The target is an ester cyclase from Chloroflexota, or possibly one domain of that protein.

Target sequence: MSNNQNTATGRRFFEEMLGKANWGLANDILAPDIIMHHPSSPQPVVGAGNVVGFLGAFRGGFPDMNMKVEFTFGEGEMVAVRWLMSGTHTAALFGIPPSGKAVNVAGISLLRFSDGKVVEDWVSEDSLGLMQQIGVIPIPG

The starting design is an 87-residue minibinder: MSELEKKFISEEEVEELMEKYGLSFQERNKIKAGYAYILKQIENGTDPEEVKKAIREFFNGVRQQGIIPDLDFLDELERIMLEPFEQ

Folding the sequences together gives this model.
């Protein structure tokens, strides 16, 4: 399978599907039985509908969210995506009242592909930085 | 526009139902994301049995995550989404 096709799909995942809330693209990008491992979910999120629902709920705290892919690289069936999320915390996020704070949160997602679609996703995001930026967790010092 | 697509609940009707039940912005975005994913399958002509499965799996997942506590809303929306497939 071409790494160029999978890395292009990985970029579309973040910049188009998530970043522009174009959830219908999940039919092209995600396998129906995808498994996503996300730090904000104690259990894996299973199924493409549930993955986009989870991402949609998260996006709901940052209605002006923008996603930028800094770079990708692929080997075999795996693609690593380094991404930056920016936005303003203007709506409640999982019970946390809106802080009005601008945020910039970096992360890496490891995507496993099969037949040109993402079948598994391991998310590593700077959740501590996010919580510090919106004022829920103090910055040390 | 397929016959299923004509019968399927519209985006406006989903928004009206969410407003009726008073869903929060975050809850609405979760529902809208799942709806768009499912609607696209219908627009693409996906096998109706596969679409029904996607609908049921979405709502089961939403119930299990507990983000949307209003079970009456979830039951009503799921029923409405499945209705065109029971004809």
């Amino acid at each position: 399978m071409s790494n160029n096709q999978n890395t292009a799909t990985g970029r579309r995942f973040f910049e188009e599907m998530l970043g522009k809330a174009n959830w219908g693209l999940a039919n092209d990008i995600l396998a129906p039985d995808i498994i996503m491992h996300h730090p904000s979910s104690p259990q894996p999120v299973v199924g493409a509908g549930n993955v986009v629902g989870f991402l949609g709920a998260f996006r709901g705290g940052f209605p002006d969210m923008n996603m930028k892919v800094e770079f990708t690289f692929g080997e075999g069936e795996m693609v690593a995506v380094r991404w930056l999320m920016s936005g303003t915390h203007t709506a409640a996020l999982f019970g946390i009242p809106p802080s009005g704070k601008a945020v910039n949160v970096a992360g890496i997602s490891l995507l496993r592909f099969s037949d040109g679609k993402v079948v598994e996703d391991w998310v590593s995001e700077d959740s501590l930085g996010l919580m510090q930026q919106i004022g829920v967790i103090p910055i040390p010092g | 526009m397929s016959e299923l697509e004509k019968k399927f609940i519209s985006e406006e009707e989903v928004e009206e139902l969410m407003e009726k039940y008073g869903l929060s912005f975050q809850e609405r975005n979760k529902i809208k994301a799942g709806y768009a994913y499912i609607l696209k399958q219908i627009e693409n002509g996906t096998d109706p049995e596969e679409v029904k499965k996607a609908i049921r799996e979405f709502f089961n997942g939403v119930r299990q995550q507990g983000i949307i506590p209003d079970l009456d809303f979830l039951d009503e929306l799921e029923r409405i989404m499945l209705e065109p497939f029971e004809q």

The site is largely helical and rich in small residues, including the target's Gly49, Gly53, Gly56 and Ala57. It also takes in Trp23, Asn27, Asn50, Val52, Phe54 and a loop carrying Leu93 and Phe94. The binder faces it with its third helix (positions 25 to 41 at the interface) and its fourth. Every structure and binding effect described here is predicted by computation, not measured.

## Variant 1: Gln26Asn/Lys30Met/Phe58Pro

The binder's Gln26 hydrogen-bonds to the backbone of target Ala57 and Phe94, while its Lys30 lies against target Gly53 and Ala57, and its Phe58 against target Gly49. Together, the changes are expected to reduce affinity greatly, and no reliable binding pose emerges. Asparagine may be too short for the hydrogen bonds, and proline may disrupt the fourth helix, but their effects cannot be separated.

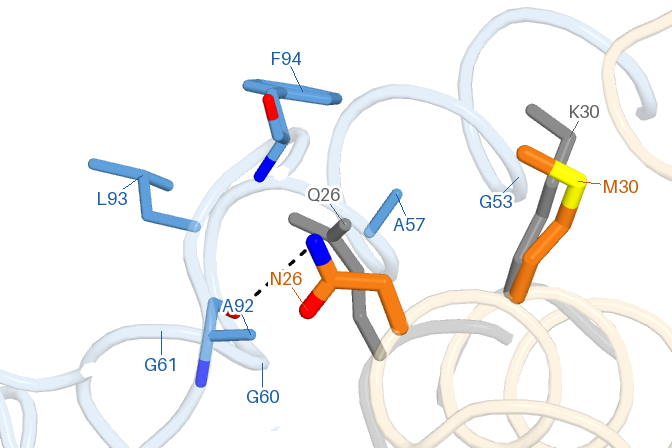
Gln26Asn and Lys30Met near target Gly53, Ala57 and Phe94, with old side chains in gray, new ones in orange and target residues in blue. The close-ups each come from a single predicted structure, whose polar contacts are dashed; some don't hold up in repeat predictions, and the text doesn't count them.

## Variant 2: Gln65Leu

Gln65, on the binder's fourth helix, only grazes target Val45 and Asn50. Leucine here is expected to reduce affinity sharply. It makes no lasting contact with the target, although losing so light a touch hardly explains so large an effect.

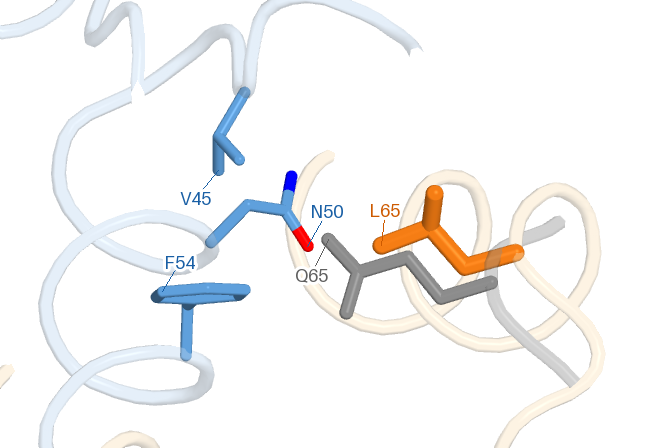
Gln65Leu with target Val45, Asn50 and Phe54.

## Variant 3: Phe25Gln/Asn29Gly/Ala36Glu

Along the binder's third helix, Phe25 rests on target Gly60 and Pro63, Asn29 meets target Gly60, and Ala36 brushes target Trp23 and Gly24. This combination is expected to enhance affinity and becomes the best design so far.

Gln25 now lies against target Ala91, Gly29 skims target Gly56 and Ala57, and Glu36 reaches target Trp23. Less bulk at 25 and 29 may help the helix settle while the longer glutamate adds packing, but no single change can take the credit.

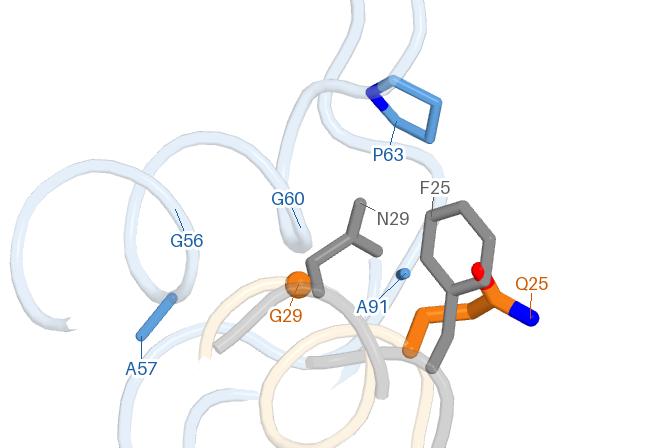
Phe25Gln and Asn29Gly with target Gly56, Ala57, Gly60, Pro63 and Ala91.

## Variant 4: Gly29Ser

The binder's new Gly29 has only slight contact with target Gly56 and Ala57. With serine, expected affinity is about the same, so glycine stays. Serine hydrogen-bonds to the backbone of target Gly56, but that bond may merely repay the cost of displacing water.

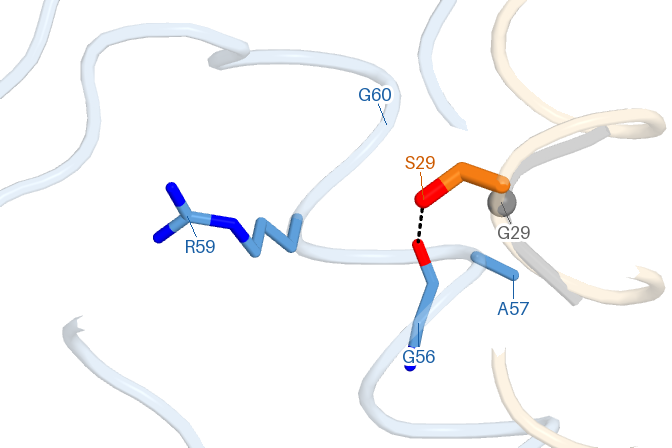
Gly29Ser beside target Gly56, Ala57 and Gly60.

## Variant 5: Gln26Lys/Glu57Phe/Gln65Met

In the binder, Gln26 bonds to target Ala57 and Phe94, Glu57 makes a backbone hydrogen bond with target Asn50, and Gln65 lightly touches the same asparagine. A large reduction in affinity is expected, with no dependable pose. Lysine cannot both donate and accept hydrogen bonds as glutamine does, though replacing Gln65 was already costly in variant 2.

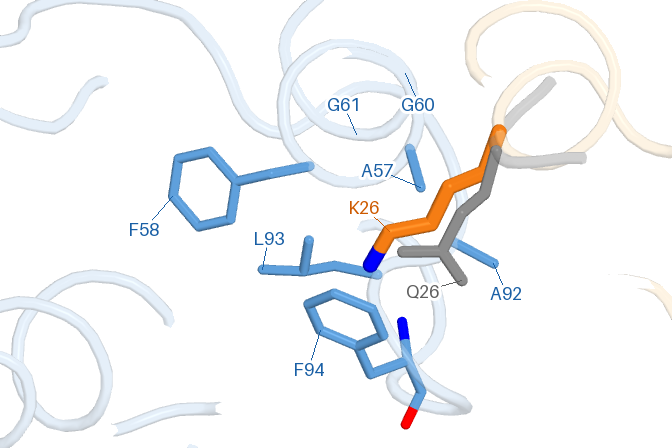
Gln26Lys, laid onto the earlier design's pose, near target Ala57, Leu93 and Phe94.

## Variant 6: Gln26Glu/Glu57Arg/Val62Glu

Binder Gln26 and Glu57, with the same hydrogen bonds, now change alongside Val62, which grazes target Asn50. Affinity is expected to hold roughly steady, and the changes are not kept.

Glu26 retains the bond to target Phe94 but loses the one to Ala57. Arg57 trades target Asn50 for a hydrogen bond to the Pro32 backbone and a salt bridge with Asp33, while Glu62 stays peripheral. Gains and losses may cancel.

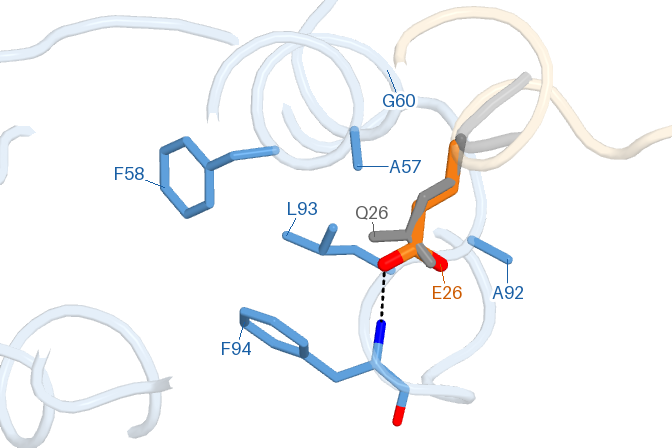
Gln26Glu with target Ala57, Leu93 and Phe94.

## Variant 7: Gly29Tyr/Tyr37Val/Lys40His

Binder Gly29 sits near target Gly56, Tyr37 spreads over target Ala26, Asn27, Ala48, Gly49 and Val52, and Lys40 meets target Gly24 and Asn27. Changing all three is expected to reduce affinity severely. The complex cannot be modelled with confidence. Valine probably covers too little of the patch under the ring, and tyrosine at 29 may crowd the target helix.

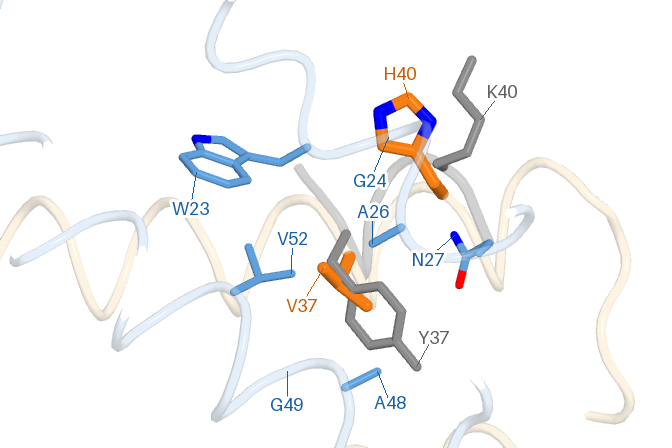
Tyr37Val and Lys40His near target Gly24, Ala26, Asn27, Gly49 and Val52.

## Variant 8: Tyr37Phe

This change removes only the hydroxyl from the binder's Tyr37, which covers the patch around target Asn27 and Gly49. Expected affinity is essentially unchanged, and tyrosine is retained. Phenylalanine preserves the packing and the backbone hydrogen bond with target Asn27, although binder Lys40 slips off that residue. The hydroxyl appears dispensable.

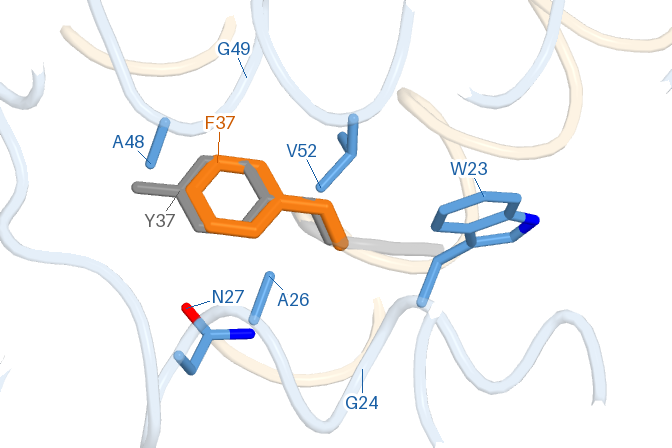
Tyr37Phe over target Ala26, Asn27, Ala48, Gly49 and Val52.

## Variant 9: Lys30Met

The binder's Lys30 lies across target Gly53 and Ala57. Methionine, now tried alone, is expected to enhance affinity, and it joins the best design so far.

Met30 covers the same residues, and binder Ile67 gains contact with target Phe54 and Ala57. An uncharged chain probably suits this nonpolar surface better, since lysine pays to shed water there. The result also suggests that the loss in variant 1 arose from its other changes.

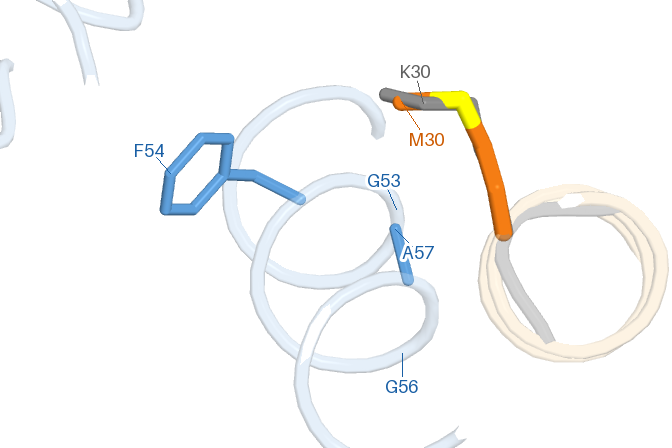
Lys30Met with target Gly53, Phe54, Gly56 and Ala57.

## Variant 10: Lys40Glu/Gly61Ala/Gln65Phe

Binder Lys40 rests on target Gly24 and Asn27, while Gly61 and Gln65 both skim target Asn50. These changes are expected to reduce affinity substantially.

Ala61 gains packing on target Asn50 and Gly53, and Phe65 on target Phe54, but the pose shifts. Binder Glu40 loses target Asn27, and binder Gln26 loses target Ala57. Added bulk on the fourth helix may push the binder out of its earlier fit.

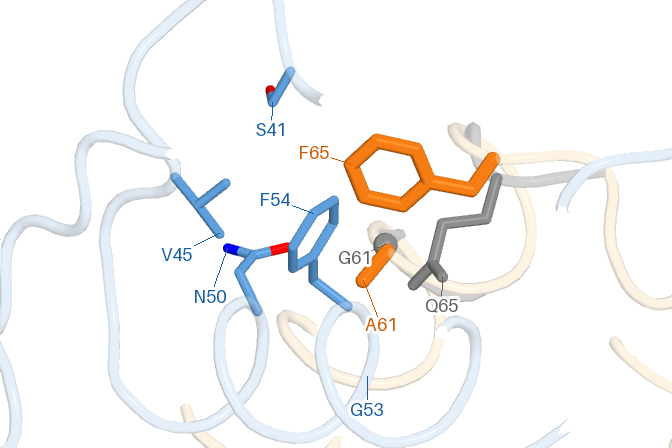
Gln65Phe and Gly61Ala near target Asn50, Gly53 and Phe54, with the old binder laid onto the new pose.

## Variant 11: Met30Leu

Binder Met30 covers target Gly53 and Ala57. Leucine is expected to leave affinity much as it is, so methionine remains. The contacts are the same, suggesting that nonpolar character matters more here than exact shape.

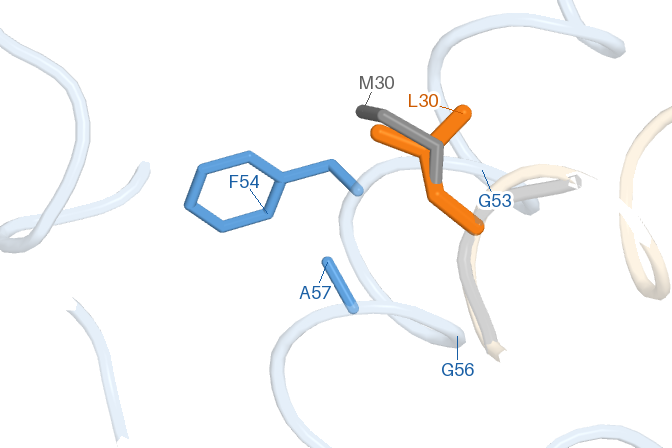
Met30Leu against target Gly53 and Ala57.

## Variant 12: Ala33Asn/Gln41Gly/Glu57Phe

The binder's Ala33 nestles against target Trp23 and Val52, its Gln41 now only brushes target Asn27, and its Glu57 bonds through the backbone to target Asn50. The expected result is a steep reduction in affinity.

Asn33 adds hydrogen bonds to target Trp23 and Val52, and Phe57 reaches target Val46. However, Gly41 makes no stable contact, binder Tyr37 loses its bond to target Asn27, and binder Lys40 leaves target Gly24. A larger residue at 33 may prop the helix away, or glycine may loosen it.

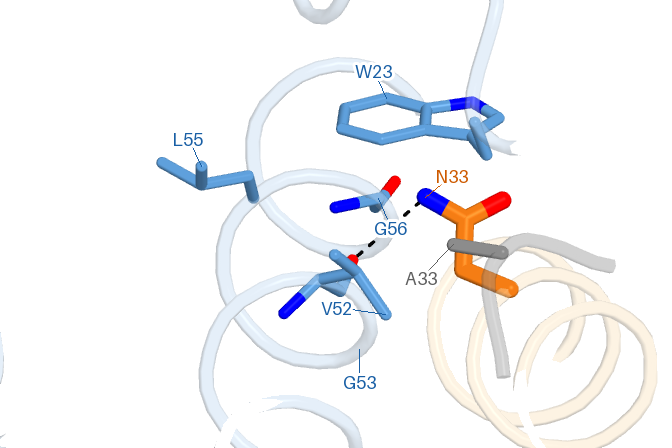
Ala33Asn with target Trp23, Val52, Gly53 and Gly56.

## Variant 13: Ala33Ile

Here binder Ala33, against target Trp23 and Val52, changes alone. Isoleucine is expected to reduce affinity drastically and yields no credible pose. The space probably fits little more than a methyl group, which would also account for the result with asparagine.

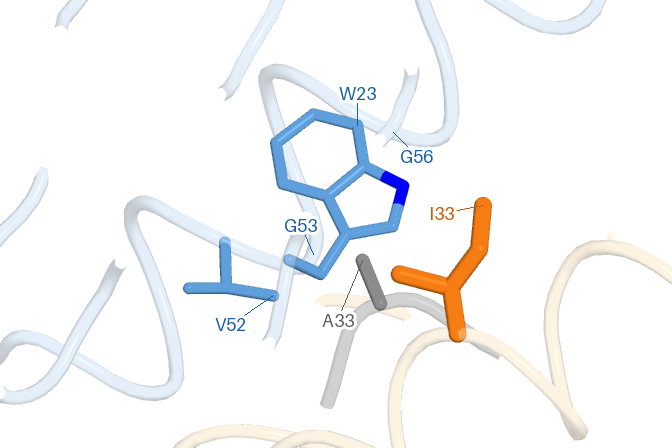
Ala33Ile near target Trp23, Val52 and Gly53.

## Variant 14: Met30Phe

An aromatic ring replaces binder Met30 over target Gly53 and Ala57. No appreciable change in affinity is expected, and methionine stays. Phe30 also reaches target Phe54, but binder Ile67 loses target Phe94, so one contact may offset the other.

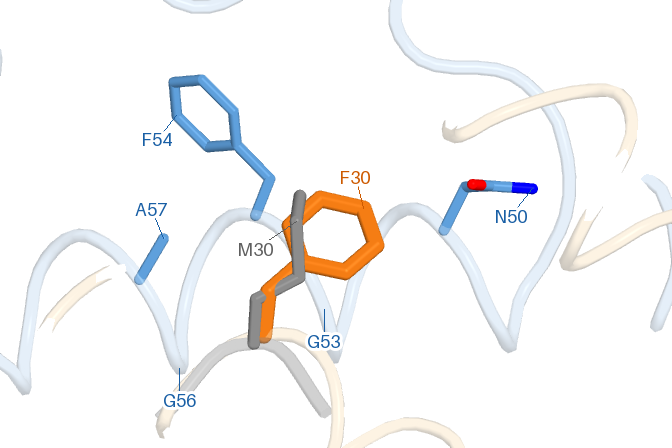
Met30Phe with target Gly53, Phe54 and Ala57.

## Variant 15: Met30Tyr/Gly34Glu/Phe58Leu

Binder Met30 lies on target Gly53 and Ala57, Gly34 grazes target Gly49 and Val52, and Phe58 rests on target Gly49. This variant is expected to reduce affinity.

Tyr30 makes the same contacts as Phe30, and Leu58 still meets target Gly49, but binder Glu57 loses its bond to target Asn50. Glu34 brings a charge near the target's glycines with only slight contact, a plausible but unisolated cause.

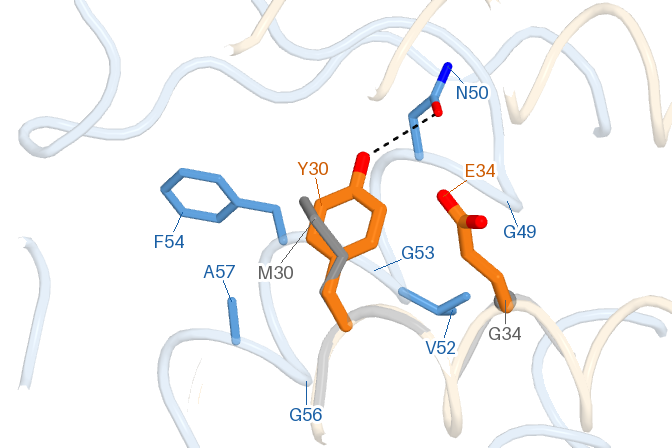
Met30Tyr and Gly34Glu along target Gly49, Val52, Gly53, Phe54 and Ala57.

## Variant 16: Lys32Asn

The binder's Lys32 has only glancing contact with target Trp23. Expected affinity is similar with asparagine, which is not adopted. Its contact is equally slight, so this position probably contributes little to the interface.

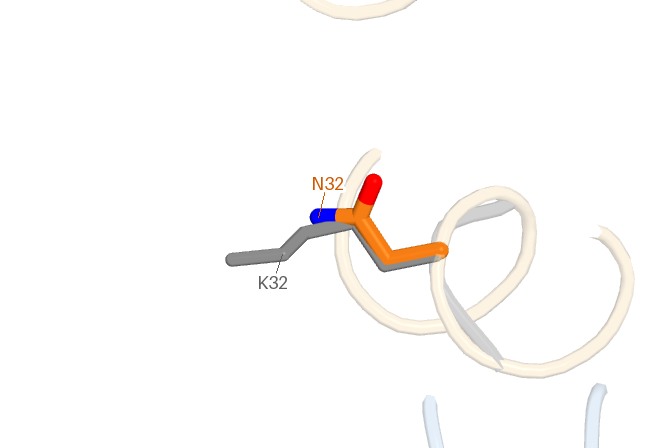
Lys32Asn, with no target residue close enough to be drawn.

## The final design

The best design overall is variant 9, which carries Phe25Gln/Asn29Gly/Lys30Met/Ala36Glu. It has a confidently modelled interface and is expected to have much higher affinity than the starting design.

Final sequence: MSELEKKFISEEEVEELMEKYGLSQQERGMIKAGYEYILKQIENGTDPEEVKKAIREFFNGVRQQGIIPDLDFLDELERIMLEPFEQ

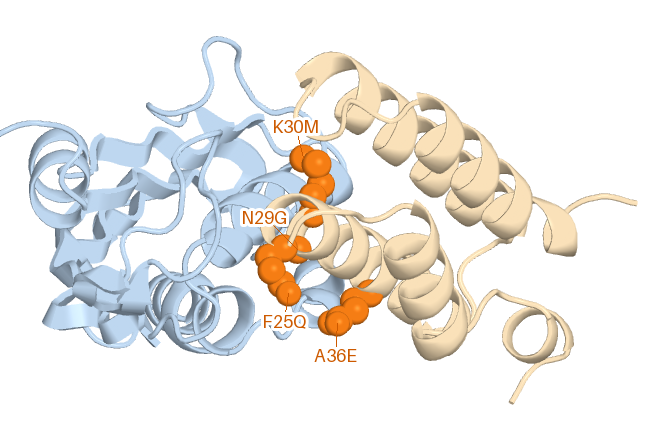
The final complex, with the target in pale blue, the binder in pale orange and side chains that differ from the start as orange spheres.

## What this target wants

The predictions favor a binder whose third helix lies close against the target's glycine-rich surface. Binder position 30 prefers a nonpolar side chain (methionine, leucine or phenylalanine) over target Gly53 and Ala57. Position 33 favors a small alanine against target Trp23 and Val52, and 29 accepts glycine or serine. Position 37 suits an aromatic ring, with or without a hydroxyl.

At one end, binder Gln26 bonds to the target backbone at Ala57 and Phe94, and at the other, Glu36 and Lys40 engage target Trp23, Gly24 and Asn27. Gln25, Gly29 and Glu36 are supported only as a set. Binder Glu57, Phe58 and Ile67 complete the interface at target Asn50, Gly49 and Phe54, respectively.

The predictions argue against bulk at binder position 33 and hydrophobic replacements for Gln65, and less directly against shrinking Tyr37 or placing a charge at 34. Extra hydrogen bonds and salt bridges offer no reliable predicted gain, especially when existing contacts are lost in exchange.